# Designing a minibinder for an ArsR/SmtB transcription factor

A phenylalanine on a helix near the target's amino terminus sits among acidic neighbors, in a site built from both helices and strands. The target is an ArsR/SmtB family transcription factor from Halopenitus salinus, and the binder has 82 residues. All structures and binding changes here are computed, not measured.

Target sequence: MTSEWDPETVFEMLGSEEVRKILALTNTEPKSAGELADHLSVSQPTVYRRLNVCQEHNLVREETEIDAEGNHRKVYQASLERVTFELIETGFEVNIELRHDPLEDEAFTQ

Starting binder: MSKKKKKSKKKKSVSITLYLRGDELEVEVSVDKRGFDPENVVEFVKFLMKFINPDDPDSVEFVMKALSKLFKKVEEMEEEAE

Predicted structure:
């Protein structure tokens, strides 16, 4: 299910350097909040606040990994591939391309 | 019944695309010279200015980068139209 996207909301989110860096860092492989905090040189609570906003808008996904010691850890992966803002005669439109998500596709078809 | 010509294309003028490239988010600006209208550039600038947050200097930098790319593309189009 795709949510309605407001161009102003999307542009405001992407105006945050931390959001942009989280998306870029999780684009190539999933990362934990701790790994993101280290890369960004910020606290984990700050990272979680940014991740919550991204998740609310489906820009990242949360997954659970099991490490070599059997501990569960949460990791995050970018779902965003491309955003296009286009000016047309009635105003601005936004087109968002997300990565394919097999779990989301299965839920939609059922 | 008389036949009327239909519109053959939709008017597009300016777009900004943000896409992930490796571990960086890149910005691309496109301007379609066939639909170009200075009023559209003004509307795009007004849209971008709404996102400047005085309490967040990173928002200012982001908007200014987008504006700079927009004006560079407009200058390039004016030179090619000559």
């Amino acid at each position: 299910m795709t949510s309605e996207w407001d161009p102003e909301t999307v542009f405001e989110m992407l105006g945050s350097e931390e959001v942009r860096k989280i998306l870029a860092l999780t684009n190539t492989e999933p990362k934990s909040a701790g790994e993101l905090a280290d890369h960004l040189s910020v606290s984990q609570p700050t990272v979680y606040r940014r991740l919550n906003v991204c998740q609310e808008h489906n820009l990242v996904r949360e997954e659970t990994e099991i490490d070599a010691e059997g501990n569960h850890r949460k990791v995050y992966q970018a779902s965003l591939e491309r955003v296009t803002f286009e000016l047309i005669e009635t105003g601005f439109e936004v087109n968002i391309e997300l990565r394919h998500d097999p779990l989301e596709d299965e839920a939609f078809t059922q | 019944m008389s036949k009327k010509k239909k519109k053959s294309k939709k008017k597009k003028s300016v777009s900004i695309t943000l896409y992930l490239r490796g571990d960086e988010l890149e910005v691309e600006v496109s301007v379609d010279k066939r639909g170009f209208d200075p009023e559209n550039v003004v509307e795009f600038v007004k849209f971008l200015m709404k996102f400047i947050n005085p309490d967040d200097p990173d928002s200012v930098e982001f908007v200014m980068k987008a504006l700079s790319k927009l004006f560079k593309k407009v200058e390039e189009m004016e030179e090619e139209a000559e």

The binder's first strand pairs with the target strand running from Glu81 to Leu87, while its helices face the target's helices. Each step mutates the parent sequence, meaning the best design so far.

## Step 1

Problem: Assess whether Lys12Asn/Asp23Trp damages predicted binding.

Solution: It doesn't; predicted binding is stable. Binder position 12, in a loop, trades its salt bridge with target Glu86 for a hydrogen bond, and Trp23, in another loop, reaches target Leu25. Binder Val14 loses its backbone hydrogen bond to target Leu87. Gains and losses may cancel, and the parent sequence stays.

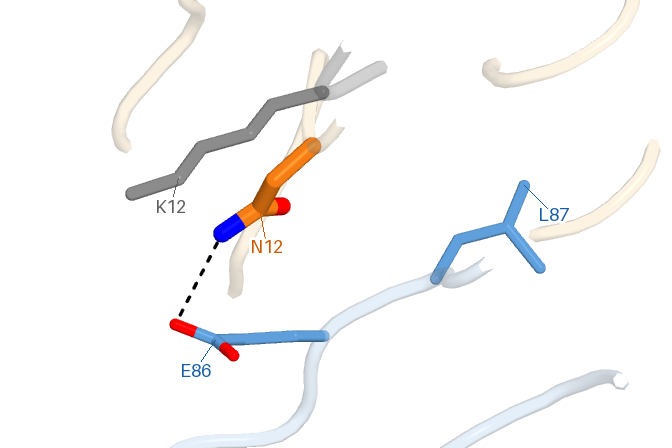
Lys12Asn near target Glu86 and Leu87, with the old side chain gray, the new one orange and target residues blue. Only one of the repeated predictions is pictured each time, with dashes for its possible hydrogen bonds; the text counts only contacts that most of the models share.

## Step 2

Problem: Give a verdict on Lys50Glu: tighter, looser, or the same?

Solution: About the same, by prediction. In the binder's first helix, a salt bridge with target Glu8 gives way to neighboring like charges. The bridge apparently contributes little, perhaps because water screens it. The mutation is not kept.

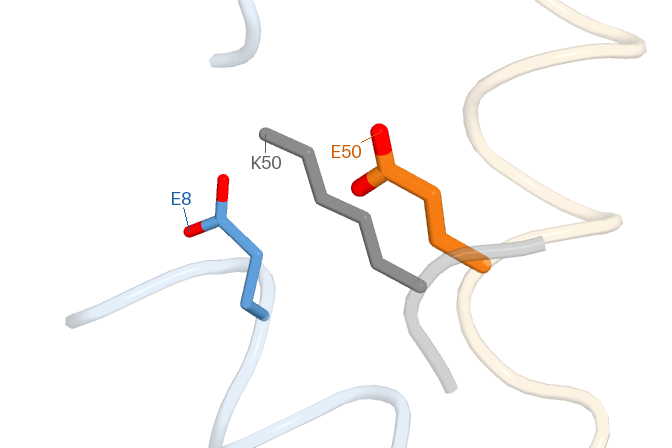
Lys50Glu beside target Glu8.

## Step 3

Problem: Is Val14Ile/Ile16Leu expected to increase affinity for the target?

Solution: Yes, an increase is expected. Both positions lie in the binder's first strand and keep their backbone hydrogen bonds, to target Leu87 and Phe85 respectively. Leu16 also packs against Phe85, suggesting a better hydrophobic fit, though neither mutation is tested alone. Both enter the parent sequence.

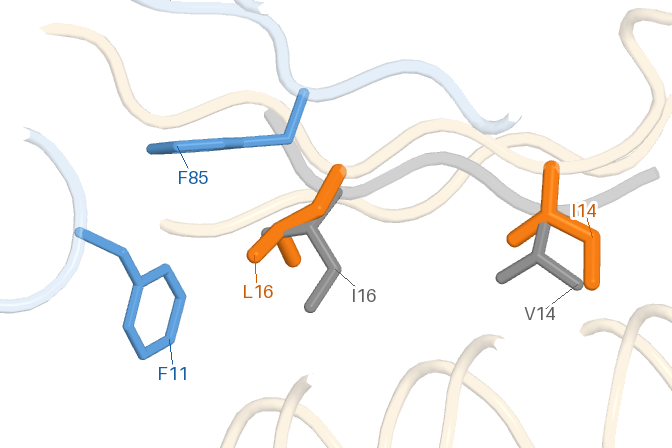
Ile16Leu and Val14Ile with target Phe11 and Phe85.

## Step 4

Problem: Suppose Ser15His/Gly22Leu/Phe51Tyr were introduced. What would happen to binding?

Solution: It is predicted to weaken greatly, and no reliable complex emerges. In the parent sequence, Ser15 touches target Glu86, the Gly22 backbone hydrogen-bonds to target Asn27, and Phe51 rests on target Glu8, Phe11 and Glu12. Each replacement is larger, so crowding or loop strain is plausible, but the cause cannot be assigned. All are dropped.

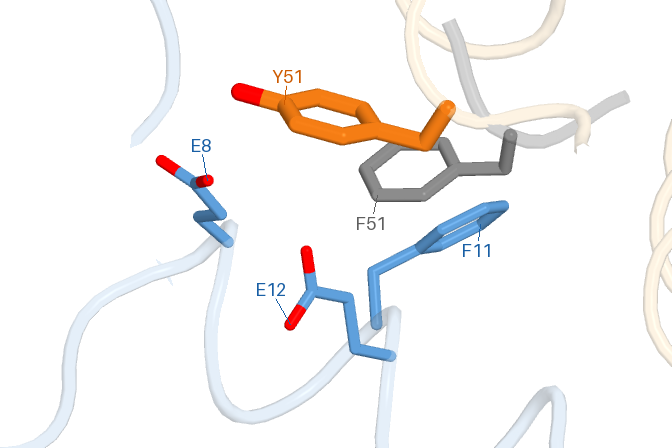
Phe51Tyr with target Glu8, Phe11 and Glu12.

## Step 5

Problem: Is the Asp58Ser variant worth pursuing for binding?

Solution: Not for binding; the prediction hardly moves. Serine, in the binder's second helix, still touches target Glu17 and removes the like-charge pairing. That repulsion seems to cost little, and Asp58 stays.

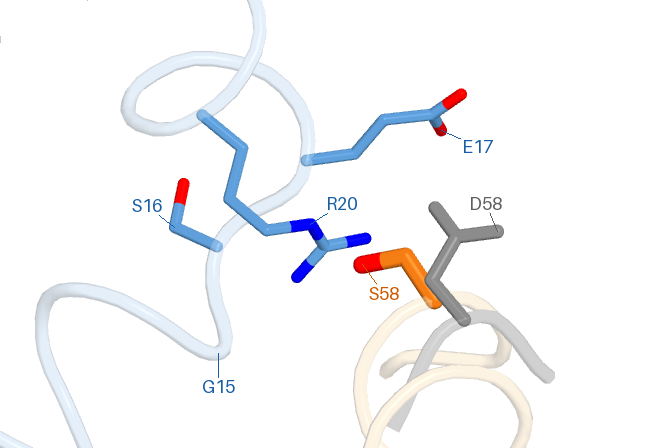
Asp58Ser near target Gly15, Ser16, Glu17 and Arg20.

## Step 6

Problem: Is Ile14Val/Leu48Lys/Lys50Ile expected to be affinity-enhancing or affinity-reducing?

Solution: It is expected to be strongly reducing, with no dependable bound structure. Valine at binder position 14 was present at the start, and position 50 has already tolerated losing its salt bridge. Suspicion therefore falls on Lys48, which puts a charge where leucine packs against target Phe11, although it is not isolated. The parent sequence stands.

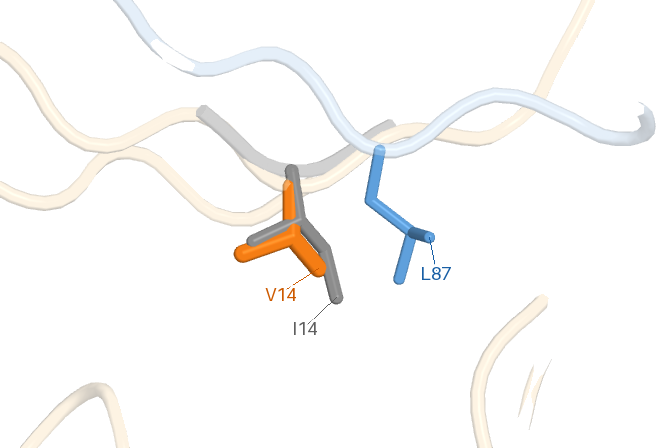
Ile14Val beside target Leu87.

## Step 7

Problem: Assess whether Lys11Asp/Ile14Ala/Phe47Met damages predicted binding.

Solution: It does; predicted binding suffers. Phe47, in the binder's first helix, contacts target Pro7, Phe11, Phe85 and Phe92, whereas methionine reaches only Phe92. Binder Ala14 keeps the strand hydrogen bond, and loop position 11 loses only a marginal contact. Lost aromatic packing is the likeliest cause, though the smaller alanine may contribute. None is retained.

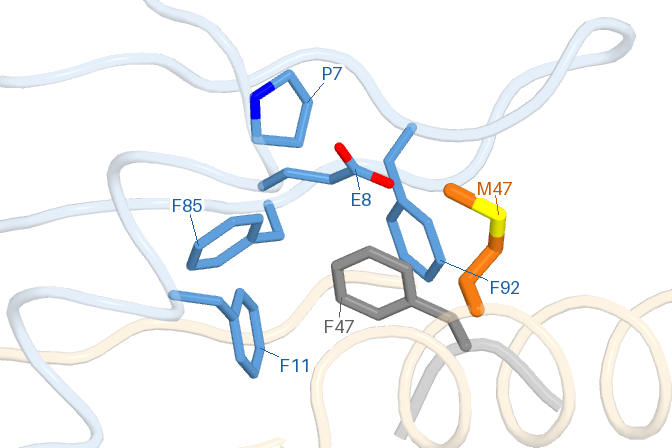
Phe47Met with target Pro7, Glu8, Phe11, Phe85 and Phe92.

## Step 8

Problem: Give a verdict on Phe51Gly: tighter, looser, or the same?

Solution: Tighter, by prediction. The binder's first helix loses a ring that lay against target Glu8, Phe11 and Glu12, and glycine only grazes the last two. Binder Lys50 now packs against Glu8. These contacts do not fully explain the gain; perhaps a bulky ring suits this acidic edge poorly. Gly51 joins the parent sequence.

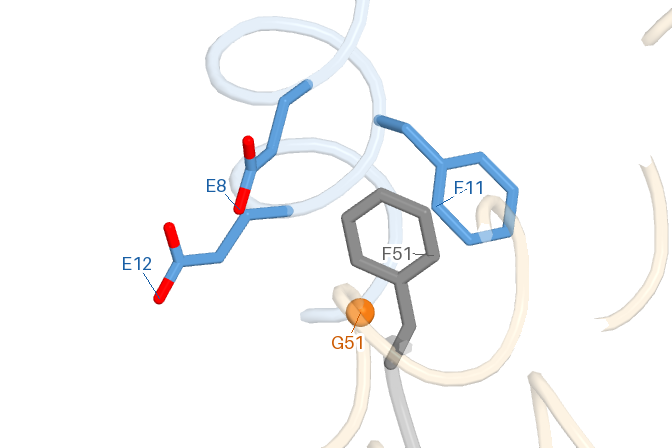
Phe51Gly with target Glu8, Phe11 and Glu12.

## Step 9

Problem: Is Lys50Arg/Phe62Glu expected to increase affinity?

Solution: No; a large decrease is expected. Arg50 preserves the salt bridge with target Glu8. Phe62, in the binder's second helix, covers target Phe11, Leu14, Gly15 and Arg20, but glutamate touches only Arg20. Replacing a ring with a charge on this mostly nonpolar patch probably explains the loss. Both mutations are discarded.

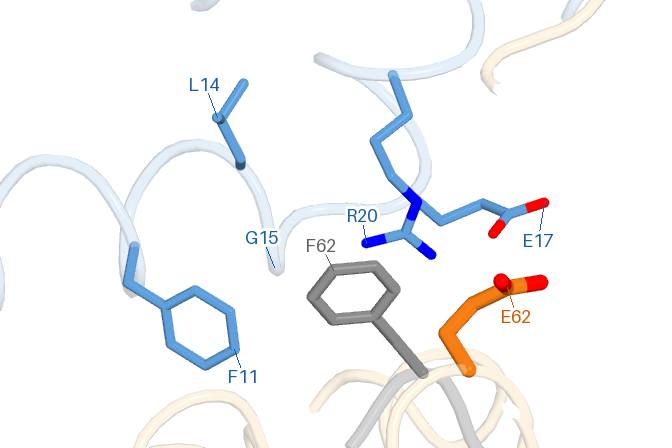
Phe62Glu with target Phe11, Leu14, Gly15, Glu17 and Arg20.

## Step 10

Problem: Suppose Phe47Tyr were introduced. What would happen to binding?

Solution: It would be expected to weaken. Tyrosine keeps the packing on target Pro7, Phe11, Phe85 and Phe92, loses contact with Glu8, and hydrogen-bonds to the Pro7 backbone. That bond may not repay the cost of taking a hydroxyl out of water and into a hydrophobic pocket. The binder keeps Phe47.

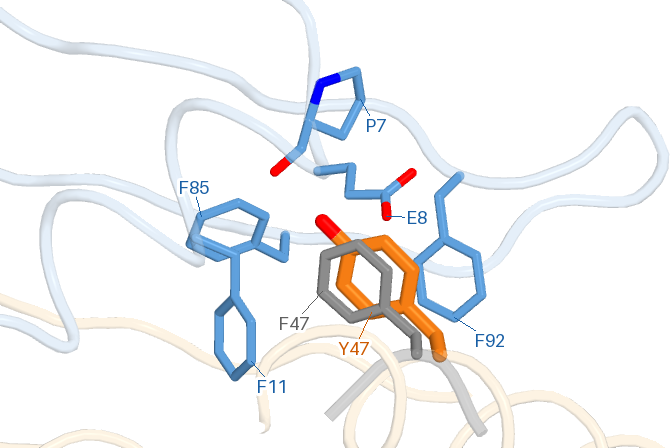
Phe47Tyr with target Pro7, Glu8, Phe11, Phe85 and Phe92.

## Step 11

Problem: Is the Lys9Asp/Lys10Gly/Lys12Ala variant worth pursuing for binding?

Solution: Not for binding, which is predicted to be unchanged. Binder loop positions 9 and 10 make no lasting target contact in either form. Ala12 still touches target Glu86 without a salt bridge, so that bridge looks dispensable, as in step 1. The parent sequence remains.

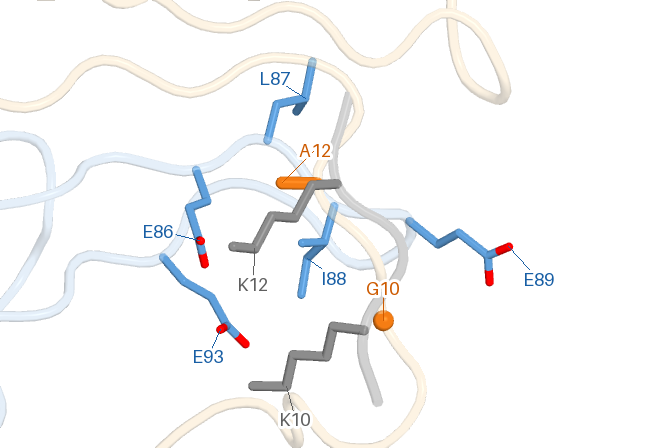
Lys12Ala and Lys10Gly near target Glu86, Leu87, Ile88, Glu89 and Glu93.

## Step 12

Problem: Is Asp23Asn/Leu48Ile expected to be affinity-enhancing or affinity-reducing?

Solution: It is expected to be neither. Binder Asn23, like aspartate, only brushes target Ala24 and Thr28. Ile48 packs on target Phe11 as leucine does, suggesting that either aliphatic side chain serves. Binder Ile14 loses a backbone hydrogen bond while packing is gained elsewhere. Neither mutation is adopted.

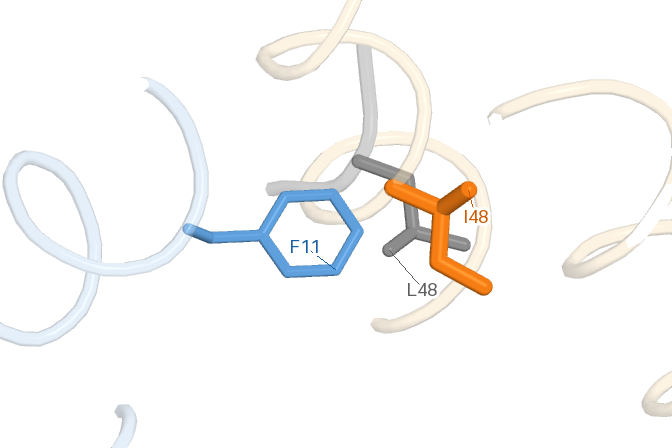
Leu48Ile beside target Phe11.

## Step 13

Problem: Assess whether Lys5Leu damages predicted binding.

Solution: It doesn't; predicted binding holds steady. Position 5 lies in the binder's lysine-rich amino-terminal tail, where neither residue keeps hold of the target. A hydrophobic side chain presumably gains nothing without a surface to bury against, and Lys5 stays.

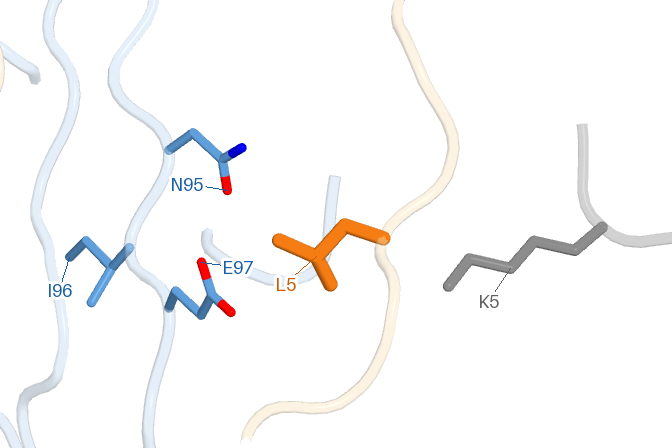
Lys5Leu near target Asn95, Ile96 and Glu97, with the old binder laid onto the new pose.

## Step 14

Problem: Give a verdict on Lys5Arg: tighter, looser, or the same?

Solution: The same, by prediction. Arginine keeps the tail's positive charge but likewise finds no stable partner on the target. The parent sequence is unchanged.

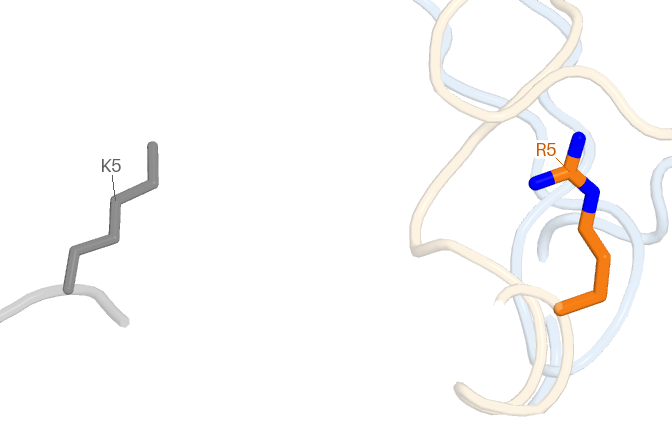
Lys5Arg, with the old binder laid onto the new pose and no target residue close enough to draw.

## Step 15

Problem: Is Ser13Arg/Tyr19Thr/Glu82Gln expected to increase affinity?

Solution: Yes, an increase is expected. Arg13, in the binder's first strand, keeps the backbone pairing with target Leu87, gives up serine's additional hydrogen bond there, and forms a salt bridge with target Glu89. Thr19 largely surrenders tyrosine's packing on target Arg82, and the binder's terminal Gln82 makes no lasting contact. The new bridge is a plausible but unisolated cause. All three enter the parent sequence.

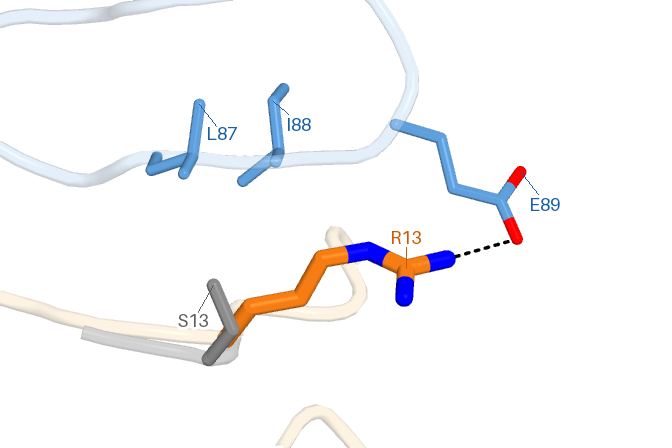
Ser13Arg with target Leu87, Ile88 and Glu89.

## Step 16

Problem: Suppose Leu16Met/Leu20Gln were introduced. What would happen to binding?

Solution: It is predicted to weaken. Both binder strand positions keep their backbone hydrogen bonds, but Met16 loses leucine's packing on target Phe11 and Phe85. Polar Gln20 still touches target Leu23 and Asn27 but loses Leu80, and binder Gly22 no longer bonds to Asn27. Poorer hydrophobic fit at either position could be responsible. Both leucines stay.

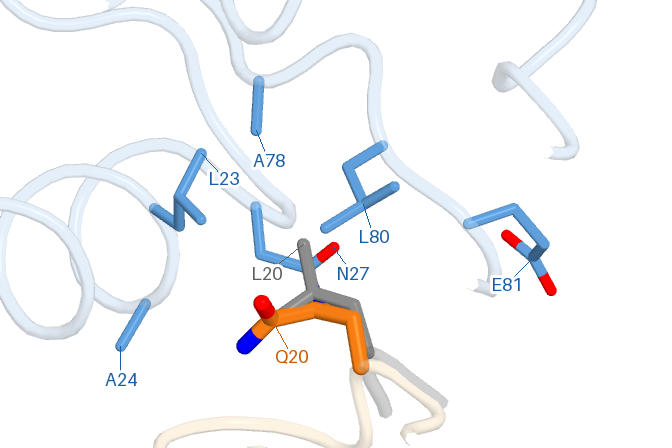
Leu20Gln with target Leu23, Ala24, Asn27, Ala78, Leu80 and Glu81.

## Step 17

Problem: Is the Leu16Ile/Ser59Val variant worth pursuing for binding?

Solution: No, it is predicted to bind worse. Binder Ile16 touches target Phe85 but loses Phe11, while Val59, in the second helix, moves into closer contact with target Gly15. With steps 3 and 16, this suggests that leucine's shape best fits position 16, though valine may share the blame. The parent sequence stands.

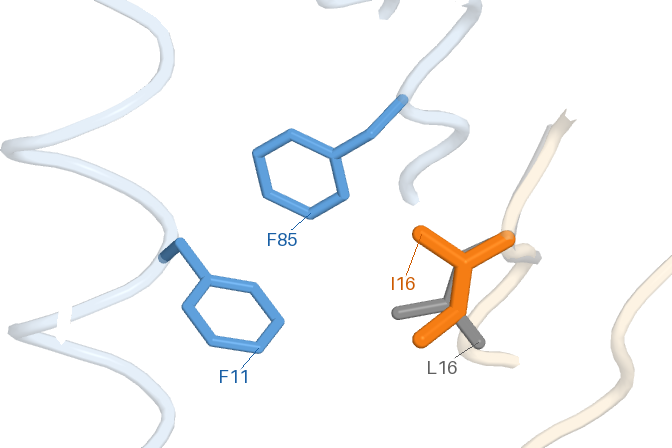
Leu16Ile with target Phe11 and Phe85.

## Step 18

Problem: Is Thr17Gln/Arg21His expected to be affinity-enhancing or affinity-reducing?

Solution: It is expected to be neither. In the binder's first strand, Gln17 packs on target Arg82 as threonine does, and His21, like arginine, only skims target Asn27. With contacts so similar, little change is reasonable. Neither mutation is kept.

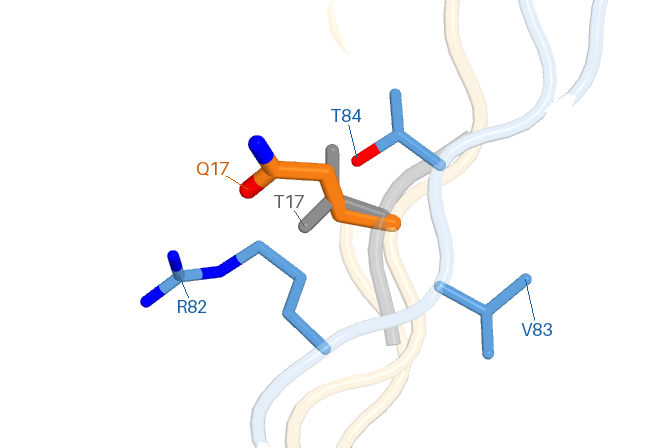
Thr17Gln with target Arg82, Val83 and Thr84.

## The resulting design

The best design comes from step 15 and carries Ser13Arg/Val14Ile/Ile16Leu/Tyr19Thr/Phe51Gly/Glu82Gln. It is predicted to bind far better than the starting binder, through a confidently modelled interface.

Final binder: MSKKKKKSKKKKRISLTLTLRGDELEVEVSVDKRGFDPENVVEFVKFLMKGINPDDPDSVEFVMKALSKLFKKVEEMEEEAQ

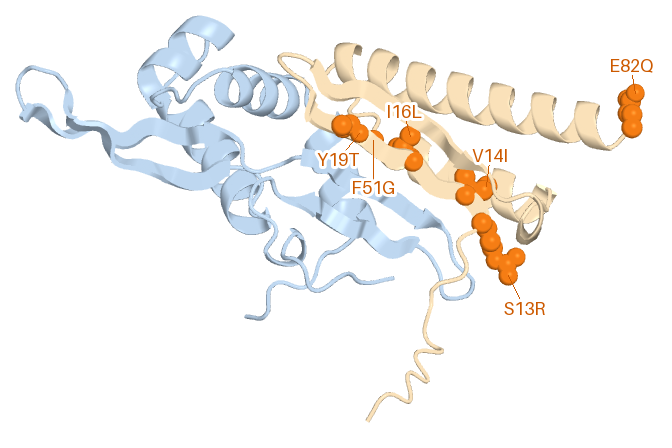
The whole final complex, with the target pale blue, the binder pale orange and side chains that differ from the start as orange spheres.

## What this target wants

The predictions favor a binder strand whose backbone pairs with target Glu81, Val83, Phe85 and Leu87, supported by hydrophobic side chains. Binder Leu16 reaches target Phe11 and Phe85, Leu18 meets Phe85, and Leu20 lies against Leu23 and Leu80. Isoleucine at binder position 14 and arginine at 13, facing target Glu89, both belong to variants with better predicted binding.

Around target Phe11, the predictions favor phenylalanine at binder positions 47 and 62, leucine or isoleucine at 48, and glycine over an aromatic ring at 51. They argue against a hydroxyl at 47 and, less directly because other mutations came along, against methionine at 16 or 47, isoleucine at 16, a polar residue at 20, and charge at 48 or 62. Charges at binder positions 5, 12, 50 and 58 appear to matter little, so the predictions put strand pairing and well-fitted nonpolar packing first.